User: The target is a dehydrogenase from Corynebacterium kutscheri, perhaps only one domain of it.
Target sequence: MSLTAAQVIENRRATRKYKDQDISDDVLQRVLDLTCAAPSAFNAQRADVVAVRDQNIKDAIFAASGQQQHKNAPVVLVFLARTDVPDDLETILPAERATWVGQFFATLDAASLRETAIKDAMILGSFSLIAAASEGLATSPTTGYDAEAVRNAIGAPENRAVAFVVALGYPDENPAHPGRQADRQIINHY
Starting nanobody: QVQLQESGGGLVQAGGSLRLSCAASGIDANIILTAWYRQTPGKQRERIAIISFLGNSKYVDSVKGRFTISRDDAKNTMYLQMNSLIPEDTAVYYCNLFAEKDGKSEEFWGRGTQVTVSS

Predicted complex (target, then binder):
């Protein structure tokens, strides 16, 4: 019996200990496919995911983050945001739409280009947490790291920012729910 | 039917000012980008200013500091404030916009308004 979206969301925990069990290529591919169903502004698809299995690369990510799960997890996902004006819109969007979306991005300054791309990458990364949980996997999301060191570890070019890092594996712990404040929900006015 | 109506053109002496308006009617979509173009005889139409729904604007060097593009989304109207006009600004000025509804986008053009700057 498959879980509902609500059950997946409610049951998900940040989990930092994983079984010594590899994730099959089929399971990883299903997680990546569901992850990449995430929306992006204009469907411009400015975010990428790098799935890391190689231990040397995971060790480098651990050196950049100080997070043990980054060297211990069978897979680490690194989410990238394209920080400049995309040059591939014509391969993604109909020609007329590619033209004006490119013109729109060209009106943005460097800070706005970066910020909007990171927003898209965080949506993609958030989808990965739910996609993993739907496959019986646990995750550990991380935003605190030496971003340049992570970018170099995976060989990403300078026009990419590391927005999110997710360790991925079969859970070997059962963390308690950390609680949520009830007053984070506001209607109409702050 | 979507229609763009430019106004505010005419004859002005060098050093003077004009404010062009472009009113959009029949739009039931979100206006994403708006721009002003100009065309002199024998030359291609040139985009001189563009503004996004976020308020970010860009100008070609020949008008930067003299022209200001703005938009009033409540009125579906965009403006071009043209200061310190020179004879080289003489052209037909066109408004242009891209609107989006339900993931579909469409480009619209005005008919143009003549601006003539006398020395």
């Amino acid at each position: 019996m498959s879980l509902t979206a609500a059950q997946v969301i409610e049951n998900r925990r940040a989990t930092r200990k994983y079984k010594d069990q590899d994730i099959s290529d089929d399971v990883l591919q299903r997680v990546l496919d569901l992850t990449c169903a995430a929306p992006s502004a204009f469907n411009a698809q400015r975010a990428d995911v790098v799935a890391v299995r190689d231990q040397n690369i995971k060790d480098a990510i651990f050196a950049a983050s100080g997070q043990q799960q980054h060297k211990n997890a069978p897979v680490v996902l690194v989410f990238l945001a394209r920080t400049d004006v995309p040059d591939d819109l014509e391969t993604i969007l109909p020609a007329e739409r590619a033209t004006w979306v490119g013109q729109f991005f060209a009106t943005l300054d460097a800070a706005s280009l970066r910020e909007t791309a990171i927003k898209d990458a965080m949506i993609l990364g958030s989808f990965s947490l739910i996609a993993a949980a739907s496959e019986g996997l646990a995750t550990s999301p991380t935003t605190g790291y030496d971003a340049e060191a992570v970018r170099n570890a995976i060989g990403a070019p300078e026009n990419r920012a590391v927005a999110f890092v997710v360790a991925l594996g079969y859970p070997d712990e059962n963390p308690a729910h950390p609680g949520r404040q009830a007053d984070r929900q506001i209607i109409n006015h702050y | 039917q979507v229609q763009l109506q430019e106004s505010g053109g005419g004859l002005v002496q060098a050093g003077g000012s004009l404010r062009l308006s472009c009113a959009a009617s029949g739009i039931d979509a979100n206006i994403i980008l708006t721009a002003w173009y100009r065309q002199t005889p024998g030359k291609q139409r040139e985009r001189i200013a563009i503004i996004s729904f976020l308020g970010n604007s860009k100008y070609v060097d020949s008008v930067k500091g003299r022209f200001t593009i703005s938009r009033d989304d409540a009125k579906n109207t965009m403006y071009l404030q043209m200061n310190s006009l020179i004879p080289e600004d003489t052209a037909v000025y066109y408004c242009n916009l891209f609107a989006e509804k339900d993931g579909k986008s469409e480009e619209f053009w005005g008919r143009g308004t003549q601006v003539t700057v006398s020395s």
Every structure and every ranking discussed here is a computer prediction of interface quality, and no experiment stands behind any of them.

User: The first mutant carries Gly103Asp, in the binder's CDR3 loop, counting residues straight along the chain. The starting design has no reliable placement on the target, so Gly103 has no contact to describe. What does the edit do?

Reply: It comes out about level in the prediction, and the start remains the parent. Asp103 still has no trustworthy position against the target, so the contacts can't say whether a negative charge suits this spot.

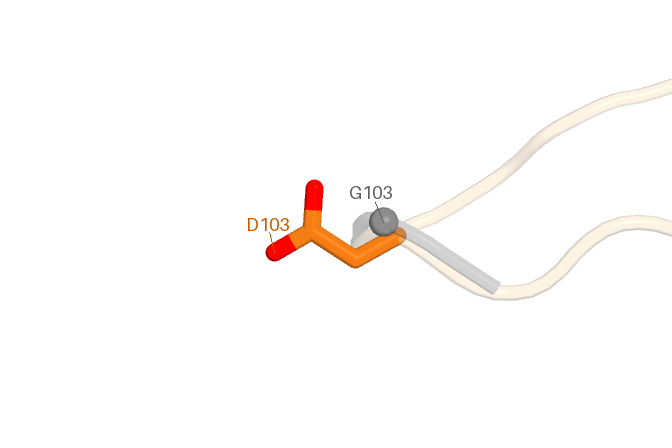
Close-up of Gly103Asp, with the old side chain in gray and the new one in orange; no target residue, which would be blue, is close enough to be drawn. Dashes in these pictures mark polar contacts in a single prediction; the text follows the consensus of the predictions, so the two can differ.

User: Next come Ile32Val in CDR1 with Ser52Leu and Leu54Glu in CDR2. None of the three old residues has a dependable contact in the parent. How does this mutant fare?

Reply: It falls behind in the prediction, so the parent stays. The model still finds no reliable placement. With three edits together and no contacts to compare, the loss can't be assigned to any of them.

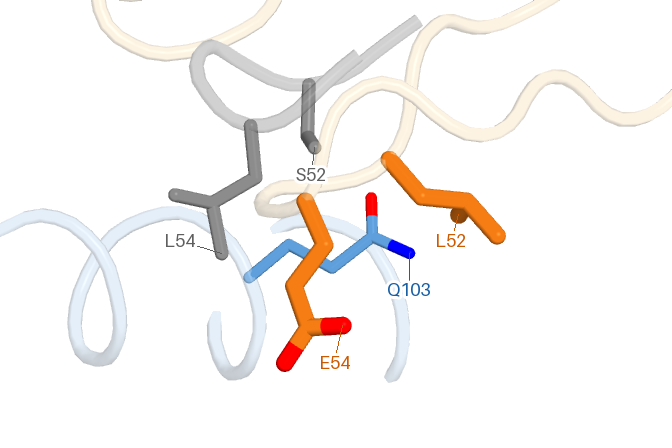
Close-up of Ser52Leu and Leu54Glu, with the old binder laid onto the new pose and the target's Gln103 drawn.

User: Now a single edit in CDR3, Glu106Ser. The parent's Glu106 has no dependable contact either. What changes?

Reply: Computed binding goes up by a large margin, and Ser106 joins the parent. The binder now has a usable predicted placement, with Ser106 just grazing the target's Glu96. A likely reason is charge: Glu106 would have brought a second negative group towards Glu96, whereas serine is small and neutral.

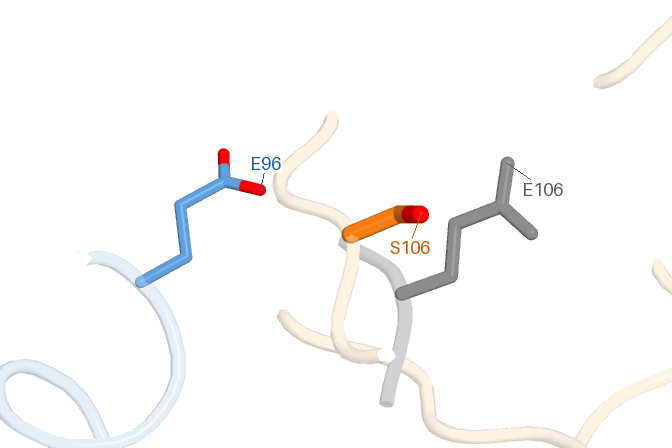
Close-up of Glu106Ser beside the target's Glu96.

User: On that parent, the next mutant combines Ile32Met in CDR1 with Phe98Thr and Gly103Tyr in CDR3. Ile32 rests on the target's Trp100, Phe98 touches Thr99 and Trp100, and Gly103 has no steady contact. Does the trio help?

Reply: It is expected to help, and all three edits are carried forward. Met32 and Thr98 both keep hold of Trp100, though the contact with Thr99 goes. Tyr103 lightly touches the target's Arg97, and the binder's unchanged Glu100 now lies against Arg97 too, while Ile50 lets go of Gln103. The added contact around Arg97 may be what counts, but no single edit can be credited.

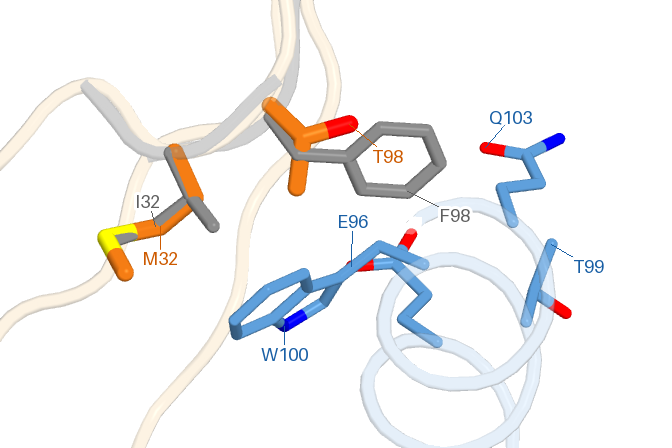
Close-up of Phe98Thr and Ile32Met, with the target's Glu96, Thr99, Trp100 and Gln103.

User: Then Glu100Asp, alone, in CDR3. The parent's Glu100 forms a salt bridge with the target's Arg97, hydrogen-bonds to Trp100 and lies against both. Is aspartate an adequate stand-in?

Reply: No, the mutant comes out far behind, and the parent keeps Glu100. Asp100 retains the salt bridge and still touches Trp100, but its hydrogen bond is gone. Met32 and Thr98 also lose Trp100, as does the hydrogen bond from Ser105. New contacts from Ile31 to Trp100, and from Ile50 and Ser52 to Thr107, don't make up for this. Aspartate has the same charge on a shorter side chain, so reach probably matters here as well as charge.

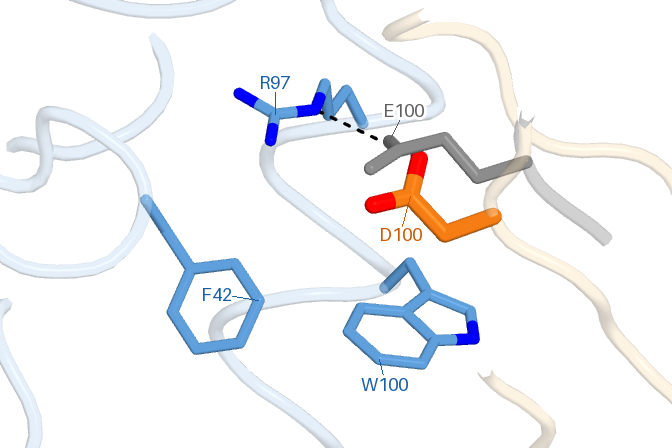
Close-up of Glu100Asp, with the target's Phe42, Arg97 and Trp100.

User: The next mutant pairs Ala29Gly in CDR1 with Ser105Ala in CDR3. Ala29 has no steady contact, while Ser105 sits against the target's Glu96 and hydrogen-bonds to Trp100. What is the result?

Reply: Computed binding goes up, and both edits enter the parent. Gly29 still makes no steady contact, and Ala105 stays against Glu96 without the hydrogen bond. The listed contacts don't explain the gain, and the two edits weren't separated. They do suggest that the hydrogen bond from Ser105 is dispensable.

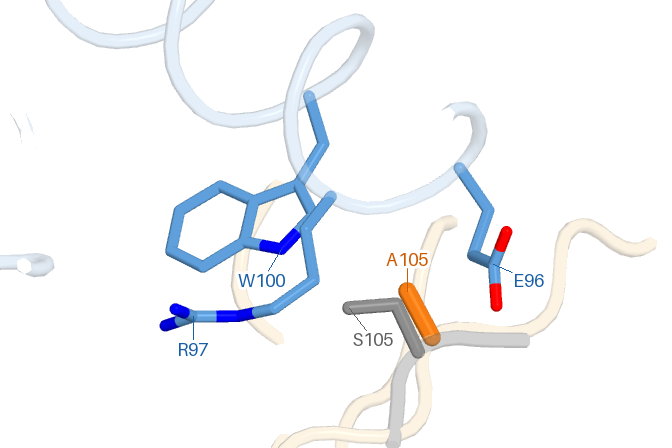
Close-up of Ser105Ala, with the target's Glu96, Arg97 and Trp100.

User: Two CDR2 edits follow, Phe53Met and Ser57Phe. Phe53 lies on the target's Phe104, and Ser57 only skims Thr107. Where does this mutant land?

Reply: It comes out behind, so the parent is unchanged. Yet Met53 still covers Phe104 and adds Trp100, Phe57 skims Thr107 as serine did, and the side chain of Lys58 gains a hydrogen bond to the backbone of the target's Ala106. The contacts look no poorer, so they leave the drop unexplained.

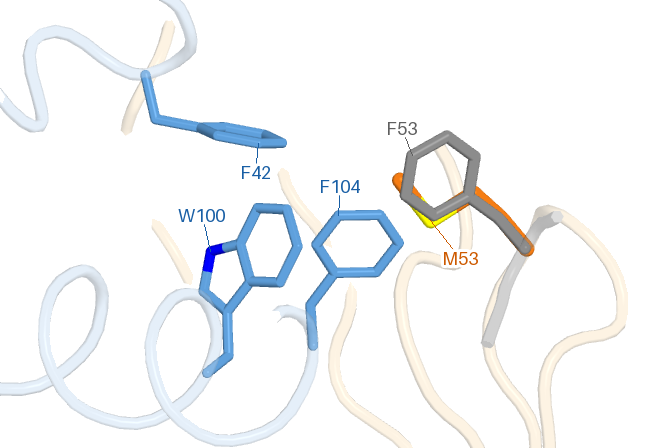
Close-up of Phe53Met, with the target's Phe42, Trp100 and Phe104.

User: Consider Met32Tyr in CDR1 together with Asn56Leu in CDR2. In the parent, Met32 rests on the target's Trp100 and Asn56 on Thr107. Does the pair hold the site?

Reply: This pair is expected to hurt badly, and the parent stands. The reliable placement disappears, taking both contacts with it. Tyrosine is bulkier and stiffer than methionine, so crowding at Trp100 is one possibility, but the mutant can't separate that from the effect of Leu56.

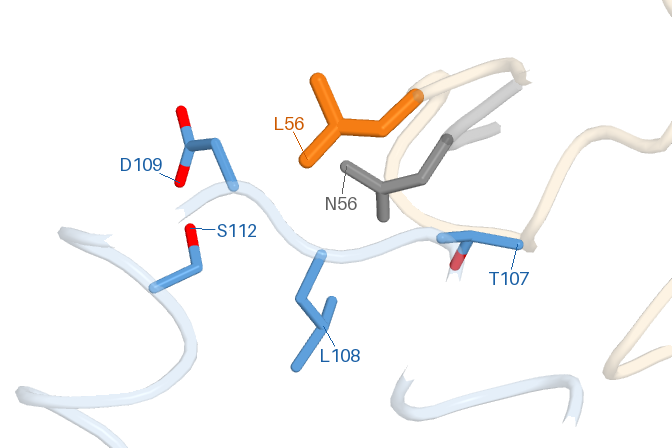
Close-up of Asn56Leu, with the target's Thr107, Leu108, Asp109 and Ser112.

User: Another trio is Thr34Leu in CDR1 with Ser52Asn and Ser57Thr in CDR2. Thr34 has no steady contact, Ser52 touches the target's Phe104, and Ser57 skims Thr107. What happens?

Reply: The mutant ranks behind the parent, which is kept. Asn52 holds Phe104 and gains a hydrogen bond to Thr107, Ile50 also reaches Thr107, and positions 34 and 57 behave as before. Nothing in these contacts accounts for the loss; an extra hydrogen bond evidently doesn't guarantee a better prediction.

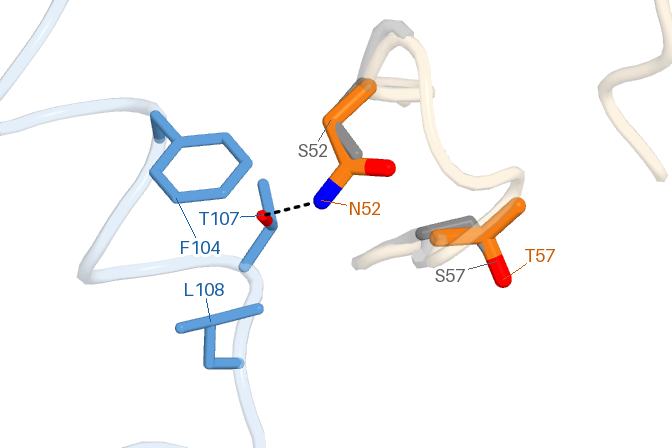
Close-up of Ser52Asn and Ser57Thr, with the target's Phe104, Thr107 and Leu108.

User: Leu33Phe in CDR1 is tried alone. Leu33 touches three target residues at once: Trp100, Gln103 and Phe104. Would an aromatic ring do as well?

Reply: Far from it: computed binding goes down sharply, and Leu33 stays in the parent. The model no longer gives a dependable placement. Since this is the only edit, the loss belongs to it, and the larger, rigid ring probably doesn't fit where leucine does.

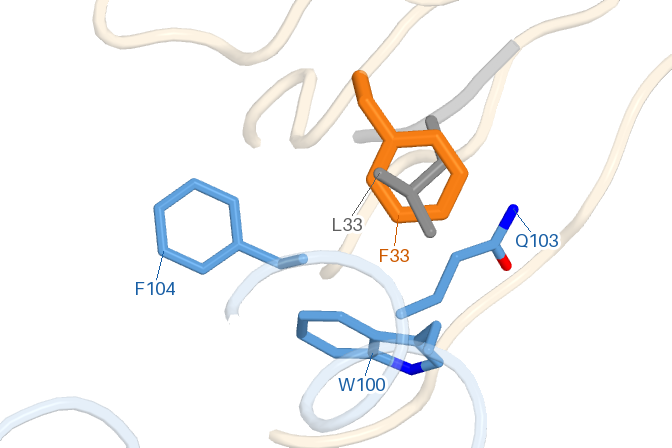
Close-up of Leu33Phe, with the target's Trp100, Gln103 and Phe104.

User: The next mutant has Phe53Tyr and Leu54Lys in CDR2 plus Thr98Arg in CDR3. Phe53 and Leu54 both lie on the target's Phe104, and Thr98 on Trp100. How does it compare?

Reply: It comes out far behind, and the parent is retained. All three contacts vanish along with the reliable placement. Lys54 and Arg98 bring positive charge to places that face aromatic residues, a plausible handicap, though the edits weren't tested apart.

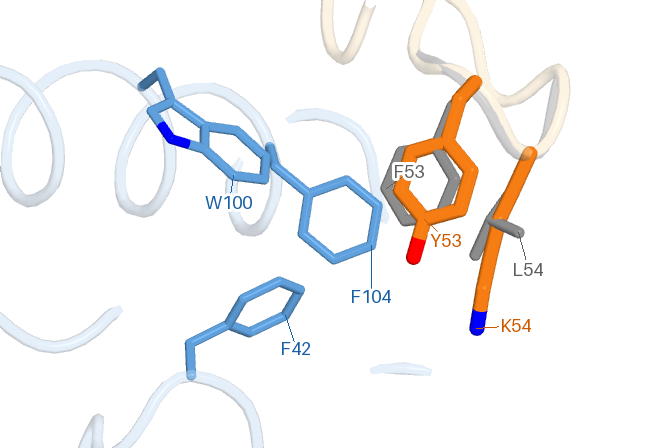
Close-up of Phe53Tyr and Leu54Lys, laid onto the earlier design's pose, with the target's Phe42, Trp100 and Phe104.

User: Now Phe53Gly and Lys58Glu in CDR2 with Thr98Ser in CDR3. Phe53 covers the target's Phe104, Lys58 touches Thr107, and Thr98 touches Trp100. What is the prediction?

Reply: A large drop, so the parent carries on. No dependable placement survives. Glycine has no side chain to cover Phe104, which may be part of the cause, but the charge reversal at 58 and the smaller serine at 98 came along with it.

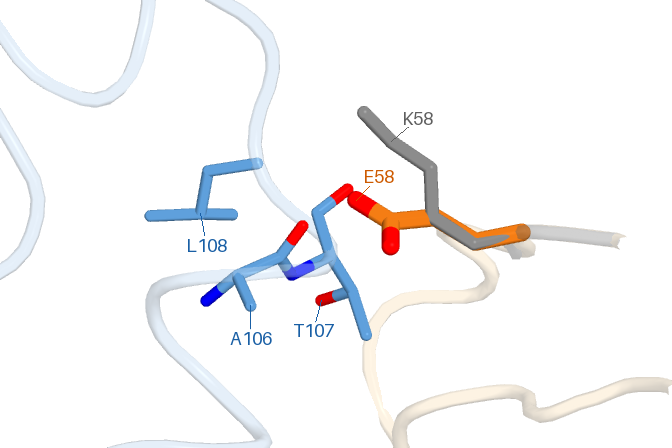
Close-up of Lys58Glu, laid onto the earlier design's pose, with the target's Ala106, Thr107 and Leu108.

User: Tyr103Glu is a single CDR3 edit. Tyr103 lies against the target's Arg97. Can glutamate take its place?

Reply: Apparently so: the mutant is about level with the parent, which is kept. Glu103 still lies against Arg97. Its negative charge is compatible with the positive arginine, which may offset the loss of the aromatic ring.

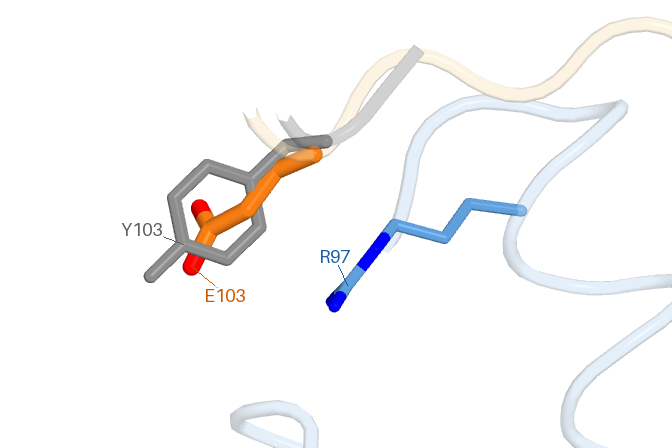
Close-up of Tyr103Glu beside the target's Arg97.

User: Next is Phe53Tyr in CDR2 with Glu100Arg and Tyr103Arg in CDR3. Phe53 covers the target's Phe104, Tyr103 touches Arg97, and Glu100 has its salt bridge to Arg97 and hydrogen bond to Trp100. What follows?

Reply: The mutant is expected to hurt badly, and the parent remains. Tyr53 keeps Phe104, and Lys58 gains a side-chain hydrogen bond to the backbone of Ala106. But Arg100 touches only Trp100, Arg103 merely grazes Arg97, and Ala105 shifts from Glu96 to Trp100. Two new positive charges near the target's Arg97 probably repel it, in place of the lost salt bridge.

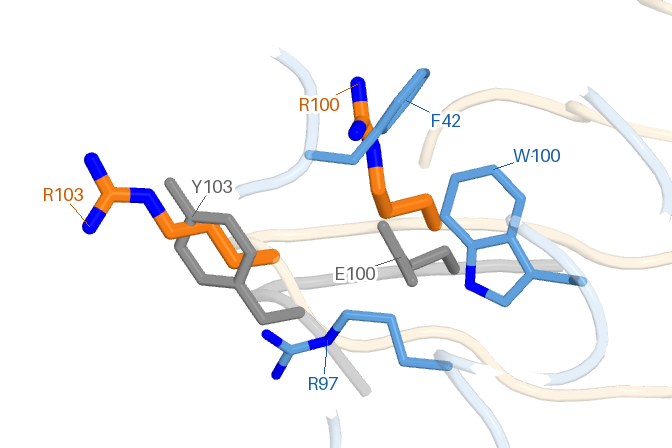
Close-up of Glu100Arg and Tyr103Arg, with the target's Phe42, Arg97 and Trp100.

User: Another mutant joins Met32Gln in CDR1 to Phe53Tyr and Asn56Thr in CDR2. The old residues touch the target's Trp100, Phe104 and Thr107 respectively. Better or worse?

Reply: Neither; it comes out about level, and the parent is not replaced. Gln32 and Tyr53 keep their partners. Thr56 hydrogen-bonds to Thr107 and also reaches Leu108, while Lys58 loses Thr107. Gains and losses may cancel, and the three changes are at least tolerated together.

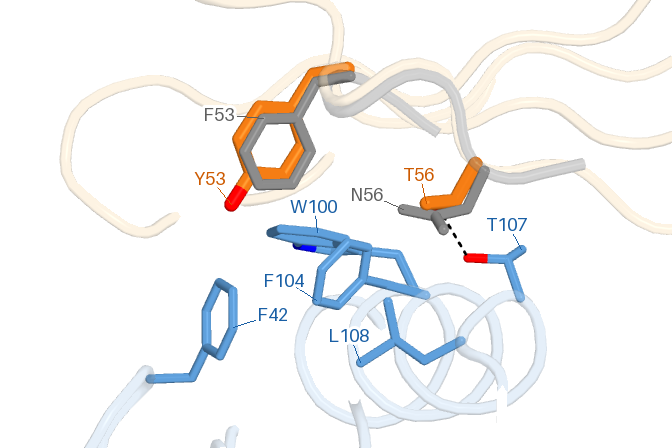
Close-up of Asn56Thr and Phe53Tyr, with the target's Phe42, Trp100, Phe104, Thr107 and Leu108.

User: Then Leu33Gln in CDR1, Asn56Phe in CDR2 and Glu100Gln in CDR3. Leu33 spans the target's Trp100, Gln103 and Phe104, Asn56 touches Thr107, and Glu100 binds Arg97 and Trp100. How does that fare?

Reply: Computed binding goes down heavily, and the parent holds. The dependable placement is lost, and these contacts with it. Gln100 has no charge with which to form the salt bridge to Arg97, a likely contributor, though polar Gln33 and bulky Phe56 may share the blame.

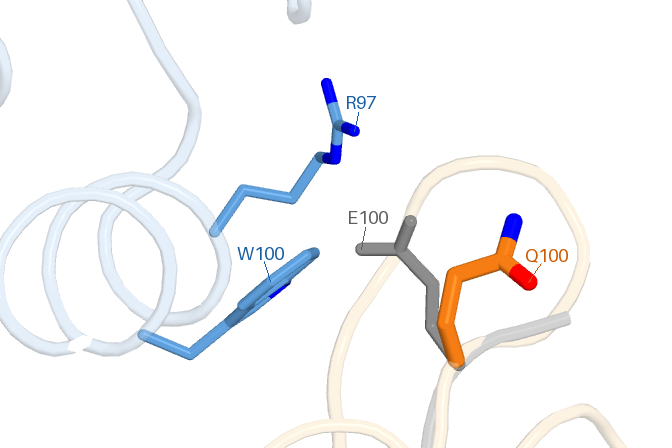
Close-up of Glu100Gln, laid onto the earlier design's pose, with the target's Arg97 and Trp100.

User: Consider Met32Ile in CDR1 with Tyr103Gly and Ala105Ser in CDR3, all returning to starting residues. Met32 touches the target's Trp100, Tyr103 touches Arg97, and Ala105 touches Glu96. Does the mutant keep up?

Reply: It lands far behind, so the parent is unchanged. The model loses its reliable placement. Glycine can't supply a side chain to meet Arg97, which may matter, but each of these residues appeared in an earlier parent that did have a placement, so the combination may be at fault.

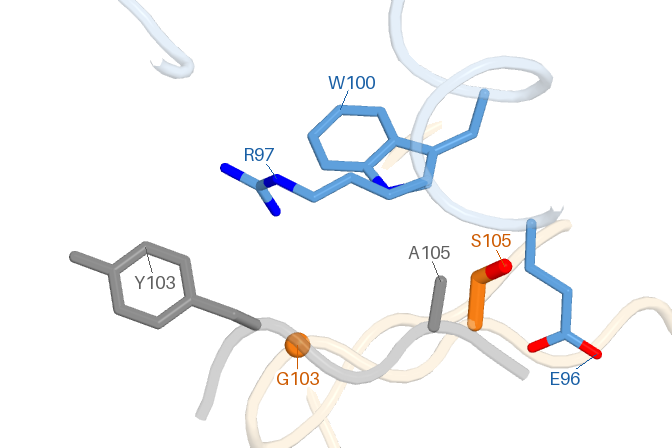
Close-up of Ala105Ser and Tyr103Gly, with the target's Glu96, Arg97 and Trp100.

User: Which design ranks best overall?

Reply: The one carrying Ala29Gly, Ile32Met, Phe98Thr, Gly103Tyr, Ser105Ala and Glu106Ser. It ranks far above the start, with moderate confidence in its predicted interface.
Final design: QVQLQESGGGLVQAGGSLRLSCAASGIDGNIMLTAWYRQTPGKQRERIAIISFLGNSKYVDSVKGRFTISRDDAKNTMYLQMNSLIPEDTAVYYCNLTAEKDYKASEFWGRGTQVTVSS

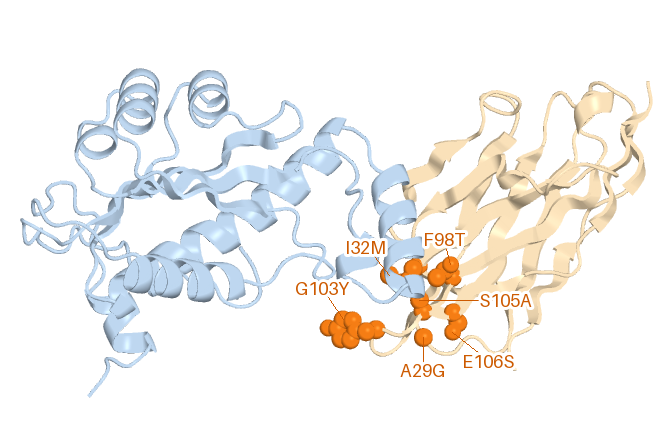
The whole complex, target pale blue and binder pale orange, with the side chains that differ from the start as orange spheres.

User: What, then, does this target want from a binder?

Reply: The predictions favor a mostly nonpolar surface over the target's Trp100 and Phe104, with a negative charge set beside Arg97. Glu100 is the clearest requirement: shortening it alone costs a great deal, and the mutants that make it neutral or positive also fall far behind. Leu33 is nearly as clear, since phenylalanine alone fails there and glutamine fails in company.

Around them, position 53 favors an aromatic residue, phenylalanine or perhaps tyrosine, over Phe104. Leu54 is best left nonpolar, as both mutants with a charge there lose ground. Position 32 accepts methionine and perhaps glutamine against Trp100, and Thr98 is the safe choice beside it. Near Thr107, small polar residues suit position 56, asparagine or perhaps threonine, and Lys58 is worth keeping.

At position 103, tyrosine and glutamate rank alike against Arg97, while arginine appears only in a mutant that drops sharply. Close to the target's Glu96, a small neutral residue is favored at 106, where removing glutamate brings a large gain, and alanine serves at 105. The things to avoid are extra positive charge near Arg97, negative charge at 106, and bulk at 33. Where edits came together, these preferences remain tentative.